# Antibody variants against a bacterial MIP18 family-like protein

A helical glutamate, contacted by both chains of the starting antibody Fv, is the most distinctive residue of this site on a bacterial MIP18 family-like domain-containing protein. All structures and outcomes here are computed by a structural model, and are plausible but untested by experiment.

Target: MTTEKQGAGSNPRVLDALRQVVDPELGINIVDLGLVYDSDVRDGLVHVRMTMTTPACPMEELLMEMVHSAILRELPEARSVDVDLVWDPAWNPEMMSPAAKAQLGRT

Starting design: VH: QVQLVQSGAEVKKPGASVKVSCKASGYTSTISFMHWVRQAPGQGLEWMGRINLKNGNTKYAPRLQDRVTMTRDTSTSTVYMELSSLRSEDTAVYYCARYQLILNPEDYGKWYWGQGTTVTVSS VL: DVVMTQSPLSLPVTLGQPASISCKSSQSFLDENLILGFNWFQQRPGQSPRRLIYKVSNRASGVPDRFSGSGSGTDFTLKISRVEAEDVGVYYCMQSVQTPYTFGQGTRLEIK

A model of the two together, with the target as the first chain:
């Protein structure tokens, strides 16, 4: 029940944690940017599949560290956190939430 | 516990290539990045690049990107750095290094470094 | 590229006295998310480097409490409250905010 369609709903506690992670170039959280493709929690094992707005992002490692820290803060019972950075499907701006699109002036 | 063991010293001629290995042991985390840093004799530290151990993605220092290649073999927990078209200024100690993303208190904030591999480039 | 500039580059200190090392970055790290990537490393003679401080002011595990870090924006400081003989070595600041990651030039600490 807590897993939703692509980019919208996976594990709600993990998504709440990830809403605290703000893309430092765009100033918008990574969930609203549509960067989180799915998340799952099973027996204390947290798995996240996510992407970046571009493979050329110079802040990849910083952002990954922010993601790990946010998850451990929200889910201190986690025994492992596995964040997969993937490029397929490629991110595009239509994956953003309506709020994020409005904030960046997109139609 | 976490240990990074590098391959032995190398002596090379200008124009050759060198491939340095870095084997991780005592490590069970899914933490994803290995860095390479070099240090010329009497000089400071220079970041060369890093590789994402899960997906193989690399980022290299722009000065070196035409000559450096980093790869990994997940089955042996080994990372490789290859530097081609060697010059005398490439004479340095080459380190692999990684930090522990936060699961064990005894590892908080630590970067783990290999013992260094001396590469000497001389004619 | 973010340039990290240390001063002094040579720091002779009397045993038991305090020491202070400055690092200035060419980019401001005022955004709290960007502060995560400011570090201090120590390299003792003949050894590999080790991280002392991460996130500006957090000591890595096992680092004595005589080491402290502070700073914001472009200006960061590493302090040693009482220098001991084992503190001899070279100290580097480093930004890991964005690639390419960059080190300061290093500060050589010696006992005079």
């Amino acid at each position: 029940m807590t897993t939703e369609k692509q980019g919208a709903g996976s594990n709600p506690r993990v998504l709440d944690a990830l809403r605290q992670v703000v893309d430092p170039e765009l100033g918008i959280n990574i969930v609203d940017l549509g960067l989180v493709y799915d998340s799952d929690v099973r027996d204390g094992l947290v798995h996240v599949r996510m992407t970046m707005t571009t493979p050329a992002c110079p802040m990849e490692e910083l952002l990954m560290e922010m993601v790990h820290s946010a998850i451990l803060r929200e889910l201190p019972e986690a025994r492992s956190v596995d964040v997969d950075l993937v490029w397929d499907p490629a991110w595009n701006p239509e994956m953003m939430s309506p709020a994020a699109k409005a904030q960046l002036g997109r139609t | 516990q976490v240990q990074l063991v590098q391959s032995g010293a190398e002596v090379k001629k200008p124009g050759a290539s060198v491939k340095v290995s870095c084997k991780a042991s005592g490590y069970t985390s899914t933490i994803s990045f290995m860095h390479w840093v070099r240090q010329a004799p009497g000089q400071g530290l220079e970041w060369m690049g890093r590789i994402n151990l899960k997906n193989g993605n690399t980022k290299y220092a722009p000065r070196l990107q035409d000559r450096v290649t980093m790869t990994r073999d997940t089955s042996t927990s080994t990372v490789y750095m290859e530097l081609s078209s060697l010059r005398s200024e490439d004479t340095a100690v080459y380190y692999c290094a990684r930090y522990q993303l936060i699961l064990n208190p005894e590892d908080y904030g630590k970067w783990y470094w290999g013992q260094g591999t001396t590469v000497t480039v001389s004619s | 590229d973010v340039v990290m500039t240390q001063s002094p580059l040579s720091l002779p200190v009397t045993l038991g006295q305090p020491a202070s090392i400055s690092c200035k970055s060419s980019q401001s790290f005022l955004d709290e998310n960007l502060i995560l990537g400011f570090n201090w490393f120590q390299q003792r003679p003949g050894q590999s480097p080790r991280r002392l401080i991460y996130k500006v002011s957090n000591r890595a595990s096992g680092v004595p409490d005589r080491f402290s870090g502070s700073g914001s924006g472009t200006d960061f400081t590493l302090k040693i409250s009482r220098v001991e003989a084992e503190d001899v070595g070279v100290y580097y600041c480093m930004q890991s905010v964005q690639t390419p990651y960059t080190f300061g030039q290093g500060t050589r600490l010696e006992i005079k």

Numbering is sequential along each chain rather than by an antibody scheme. Binder residues are labelled heavy-chain or light-chain, and unlabelled residues belong to the target.

That glutamate, E61, initially forms hydrogen bonds with heavy-chain H35, heavy-chain Y99 and light-chain Y101. Its helix also presents acidic E60 and E65, nonpolar L62, M64, M66 and L72, and the ring of H68. Beside it lie a strand carrying D82 and D84 and a loop around P58. Each variant is built on and compared with the best design so far, called the reference.

Variant 1. Heavy-chain N55→K + light-chain Y101→F ranks worse than the starting design. In the reference, heavy-chain N55 in CDR-H2 hydrogen-bonds to the L85 backbone, and light-chain Y101 in CDR-L3 both bonds to and rests against E61. The model cannot place the variant reliably, so its contacts offer no explanation.

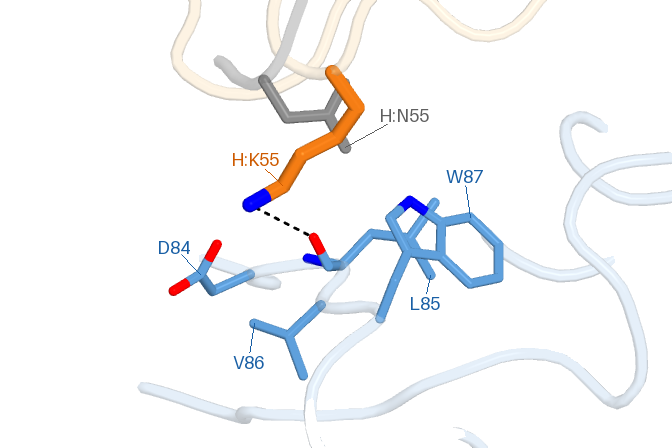
Heavy-chain N55→K near D84, L85, V86 and W87, with the old side chain in gray, the new one in orange and target residues in blue. Dashes in these pictures mark polar contacts in a single prediction; the text goes by what most predictions agree on, which may be fewer bonds.

Variant 2. Heavy-chain Y108→G + light-chain Y101→F comes out ahead in the prediction and becomes the reference. Lacking the hydroxyl, light-chain F101 loses the hydrogen bond to E61 but keeps its ring against that residue. In CDR-H3, heavy-chain Y108 has no stable contact, while its replacement grazes E65, and heavy-chain L103 gains contact with S80. Neither mutation can be credited alone, but the phenylalanine is evidently tolerated here, which casts suspicion on the lysine in variant 1.

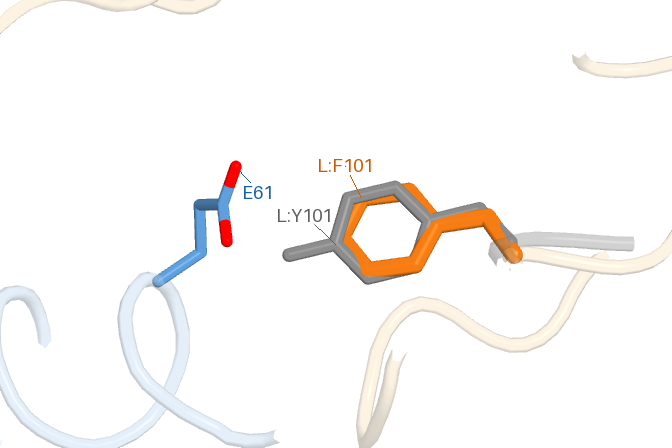
Light-chain Y101→F beside E61.

Variant 3. For heavy-chain I31→D + heavy-chain G109→S, the predicted effect is positive, and both are kept. The CDR-H1 isoleucine lies against H68 and V83. The aspartate instead hydrogen-bonds to H68 and the V83 backbone and touches M64, which may outweigh its closeness to the like-charged D82. Heavy-chain S109 makes no lasting contact, where the glycine brushes E65. Elsewhere, heavy-chain L101 gains M64 and light-chain L36 gains E65, while heavy-chain L103 leaves R79.

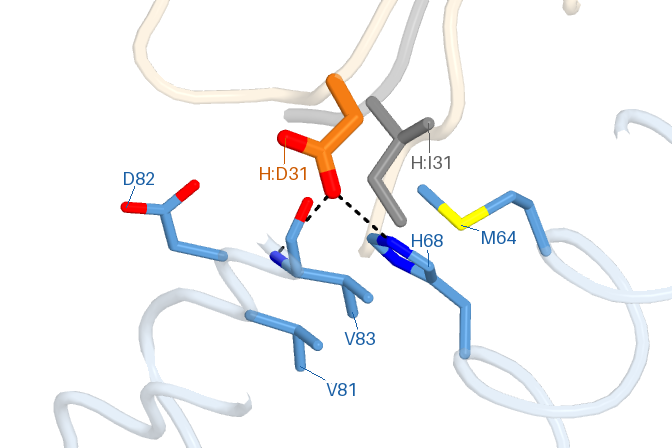
Heavy-chain I31→D among M64, H68, D82 and V83.

Variant 4. Heavy-chain I102→P makes the design far more likely to bind, by the model, and is carried forward. The isoleucine, which meets L72 in the starting design, has no consistent partner in the reference. Proline sits against E65 and H68 on the helix. Its ring also restricts the backbone, so it may hold CDR-H3 in a shape that fits this surface.

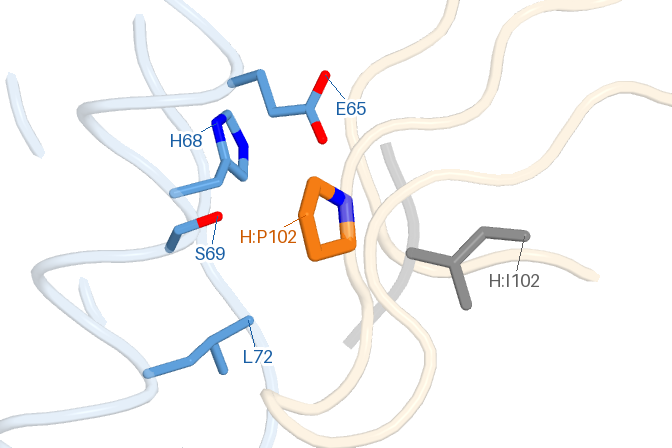
Heavy-chain I102→P with E65, H68, S69 and L72.

Variant 5. Light-chain N33→Y comes out behind in the prediction. The CDR-L1 asparagine contacts M66, and the larger tyrosine reaches P24 and L62 as well. Heavy-chain K54 gains packing against D84, but heavy-chain P102 loses E65. Extra bulk at this edge may disturb the seating of CDR-H3 enough to outweigh the wider contact.

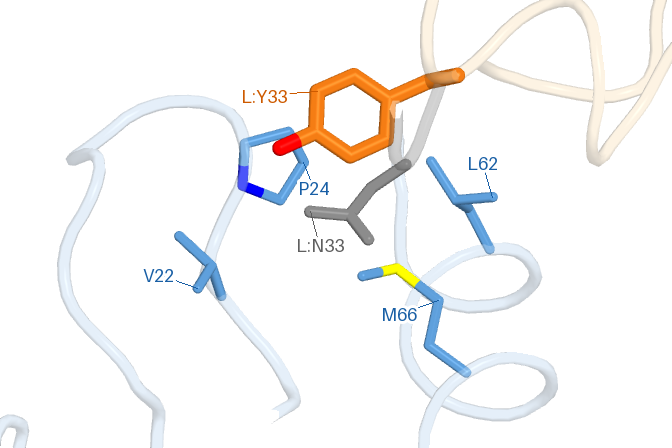
Light-chain N33→Y near V22, P24, L62 and M66.

Variant 6. Heavy-chain Y99→R + heavy-chain N104→S ranks better and is the new reference. The CDR-H3 tyrosine lies against E61 and, by this stage, hydrogen-bonds to E65. Arginine keeps the packing and forms salt bridges with both glutamates. Heavy-chain position 104 only skims L72 before and after, so charge pairing is the likelier cause, though it is not isolated. Heavy-chain H35 regains its bond to E61, heavy-chain D31 picks up M64 and heavy-chain P105 meets R73. Packing is lost between heavy-chain R50 and E61 and between heavy-chain P102 and H68.

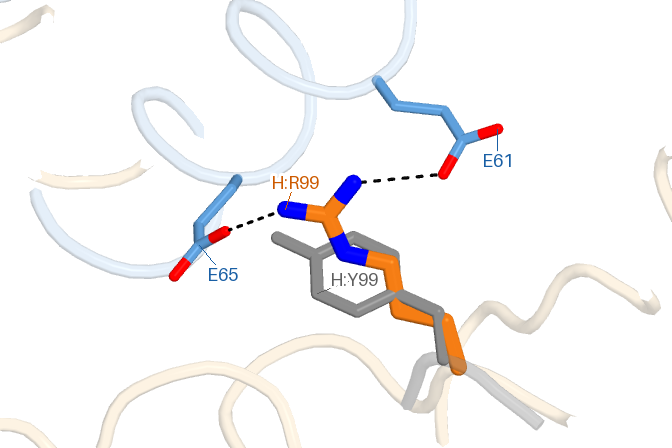
Heavy-chain Y99→R with E61 and E65.

Variant 7. With heavy-chain H35→T, the predicted effect is negative. The CDR-H1 histidine hydrogen-bonds to E61, whereas threonine, probably too short to reach, has no regular contact. Heavy-chain R50 gains packing against E61, but heavy-chain R99 loses its own, and heavy-chain D31 and F33 both leave M64. The histidine may therefore help position its neighbours too.

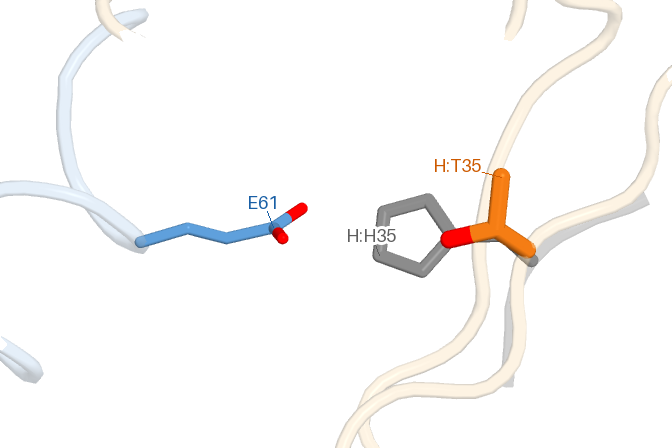
Heavy-chain H35→T beside E61.

Variant 8. Heavy-chain T30→I ranks worse. The threonine only brushes H68 in the reference, and isoleucine finds no stable partner. The cost may arise next door, where heavy-chain D31 loses its packing against M64 and H68 and its bond to the V83 backbone. New links from heavy-chain K59 and R99 to E61, and from heavy-chain P102 to H68, apparently do not compensate.

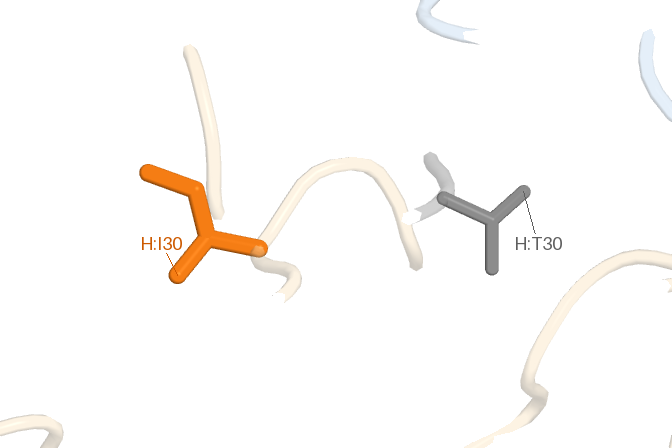
Heavy-chain T30→I, with the old binder laid onto the new pose and no target residue near enough to draw.

Variant 9. Heavy-chain R50→G + heavy-chain S109→Y is less likely to bind, by the model. Glycine removes the salt bridges that the CDR-H2 arginine makes with E60 and E61. Heavy-chain S109, which in this reference bonds to E65 through backbone and side chain, gives way to a tyrosine that leans on E65 and bonds to S69. Heavy-chain P102 gains H68 and L72, while heavy-chain D31 loses M64 and heavy-chain P105 loses R73. Both mutations take polar partners from the glutamates, so either could be responsible.

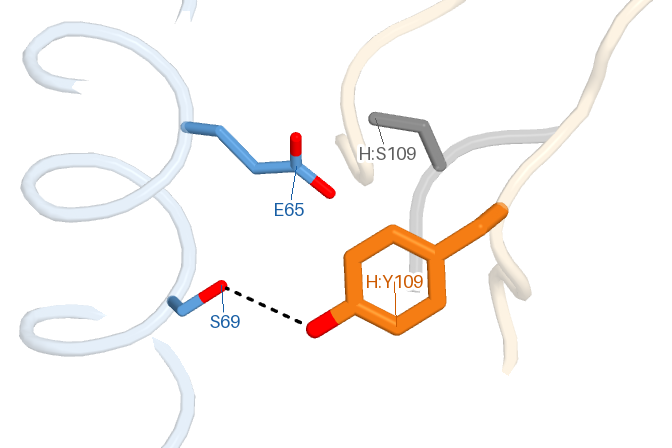
Heavy-chain S109→Y with E65 and S69.

Variant 10. The prediction puts heavy-chain N57→S + heavy-chain L101→I behind the reference. The serine gives up a marginal contact with W87. The CDR-H3 leucine spans M64, E65 and H68, but isoleucine misses M64, as heavy-chain F33 now does too. Branching closer to the backbone may fit the methionine less well, although the mutations are not tested separately.

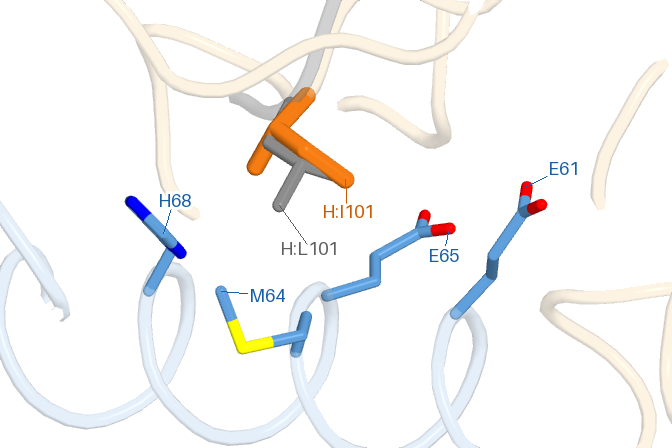
Heavy-chain L101→I among E61, M64, E65 and H68.

Variant 11. Heavy-chain K54→H + heavy-chain R99→N ranks far worse. The CDR-H2 lysine pairs with D82 and D84 and bonds to the V83 backbone, while the arginine pairs with E61 and E65. Neither shorter, largely neutral replacement holds on to the target. The pose shifts, with heavy-chain D31 leaving M64 and heavy-chain P105 leaving L72 and R73. Losing positive charge at both acidic patches plausibly explains the large drop, though each mutation's share is unknown.

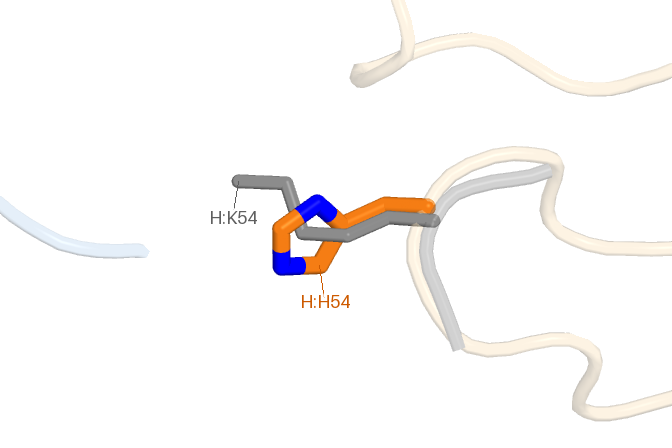
Heavy-chain K54→H, with the old binder superimposed on the new pose and no target residue within drawing range.

Variant 12. Heavy-chain F33→N has a negative predicted effect. The CDR-H1 ring covers E61 and M64, whereas asparagine only just reaches E60 and E61. Heavy-chain D31 also loses M64 and its packing and hydrogen bond with H68. Although heavy-chain K59 and R99 gain links to E61 and light-chain V97 meets L62, these seem a poor substitute for a broad nonpolar face against the helix.

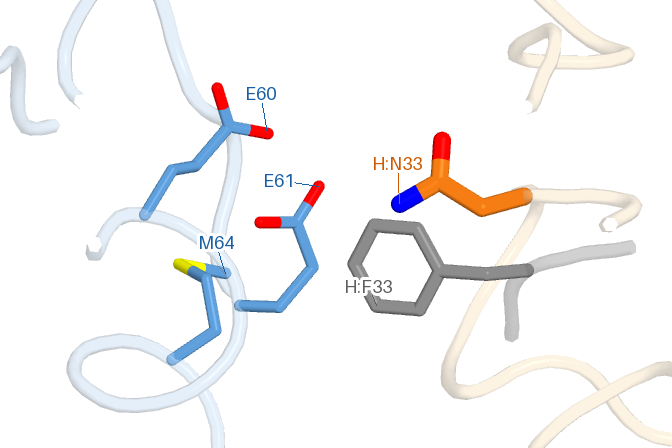
Heavy-chain F33→N near E60, E61 and M64.

Variant 13. Heavy-chain D31→I, a return to the starting residue, leaves the design less likely to bind, by the model. Isoleucine still touches H68, but it loses M64 and the hydrogen bonds to H68 and the V83 backbone. Heavy-chain K54 loses its bond to V83 as well. This single mutation shows that the aspartate is favored in its own right, probably for its polar contacts, despite nearby D82.

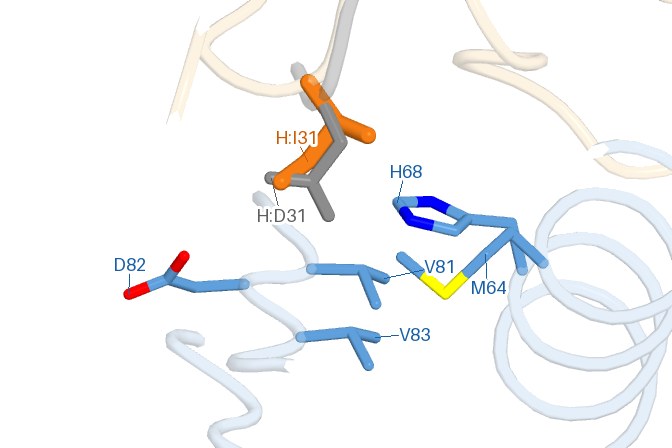
Heavy-chain D31→I with M64, H68, D82 and V83.

Variant 14. Heavy-chain P102→L + light-chain T99→S comes out behind in the prediction. Leucine trades the proline's contact with E65 for H68 and L72. In CDR-L3, serine preserves the threonine's backbone-to-backbone hydrogen bond with P58. Loss of the proline is thus the likelier cause, and together with variant 4 this suggests that its shape matters more than nonpolar bulk.

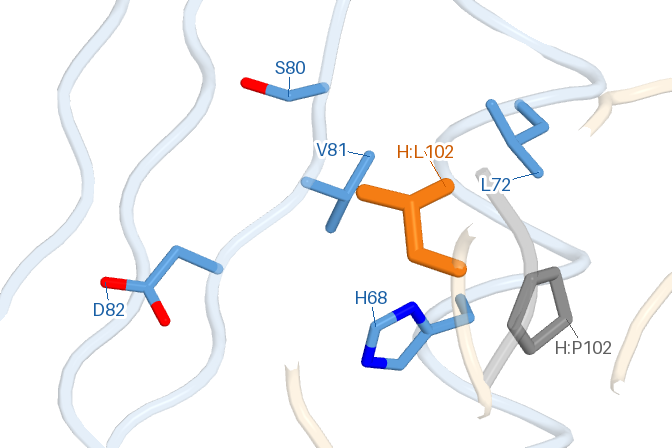
Heavy-chain P102→L near H68, L72, S80, V81 and D82, with the old binder laid onto the new pose.

Variant 15. The double reversion heavy-chain D31→I + heavy-chain R99→Y ranks worse. Isoleucine again retains only packing against H68. Tyrosine rests on E61 and hydrogen-bonds to E65 but cannot form salt bridges. Heavy-chain R50 gains packing against E61, while heavy-chain F33, K54 and P105 lose M64, V83 and R73, respectively. The result fits a preference for arginine without proving it, since the isoleucine is unfavorable alone.

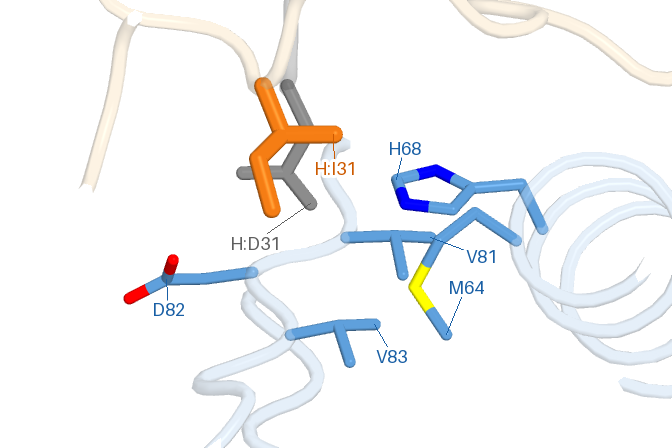
Heavy-chain D31→I among M64, H68, V81, D82 and V83.

Variant 16. For heavy-chain D31→F + heavy-chain L101→K, the predicted effect is negative. Phenylalanine covers M64 and H68 but lacks the aspartate's hydrogen bonds. Lysine keeps H68 and bonds to the V81 backbone, giving up the leucine's contacts with M64 and E65. Heavy-chain K54 also loses V83, and heavy-chain P102 loses E65. Either mutation may be at fault, but a more positive net charge is evidently not enough, even at this acidic site.

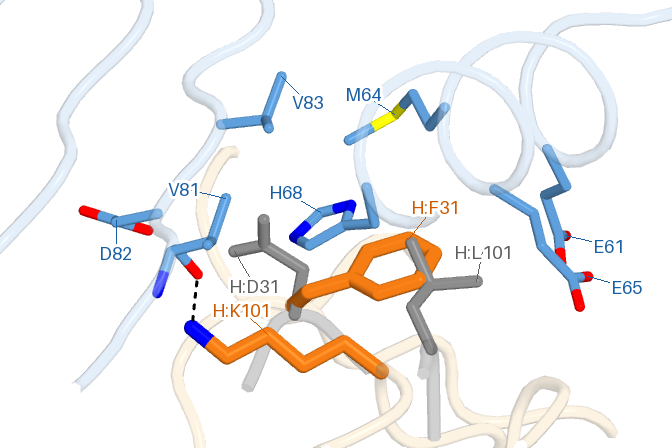
Heavy-chain D31→F + heavy-chain L101→K with M64, E65, H68, V81 and V83.

The best design overall is variant 6, which carries heavy-chain I31→D + Y99→R + I102→P + N104→S + Y108→G + G109→S and light-chain Y101→F. It ranks far better than the starting design, and its interface is predicted with confidence.

Final design: VH: QVQLVQSGAEVKKPGASVKVSCKASGYTSTDSFMHWVRQAPGQGLEWMGRINLKNGNTKYAPRLQDRVTMTRDTSTSTVYMELSSLRSEDTAVYYCARRQLPLSPEDGSKWYWGQGTTVTVSS VL: DVVMTQSPLSLPVTLGQPASISCKSSQSFLDENLILGFNWFQQRPGQSPRRLIYKVSNRASGVPDRFSGSGSGTDFTLKISRVEAEDVGVYYCMQSVQTPFTFGQGTRLEIK

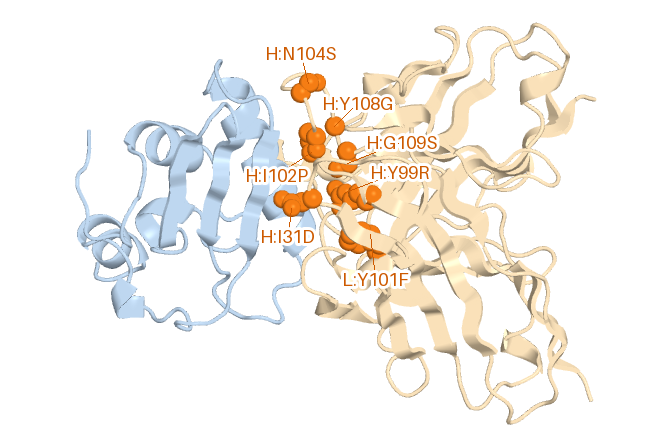
The whole final complex, with the target in pale blue, the binder in pale orange and side chains that differ from the start as orange spheres.

The predictions favor long, positively charged side chains placed directly opposite the target's acidic groups: heavy-chain R99 at E61 and E65, heavy-chain R50 at E60 and E61, and heavy-chain K54 at D82 and D84. The evidence for each comes from paired mutations. Single mutations support hydrogen bonding from heavy-chain H35 to E61 and from heavy-chain D31 to H68 and the V83 backbone.

Along the helix, the model prefers an aromatic ring at heavy-chain 33, probably leucine at heavy-chain 101 against M64, and especially proline at heavy-chain 102. The light chain adds packing around P24, E61, L62 and M66 and a backbone bond to P58. The changes to avoid, by these predictions, are shortening or neutralizing the partners of the acidic residues, placing nonpolar side chains at heavy-chain 30 or 31, uncovering M64, and adding a bulky ring at light-chain 33.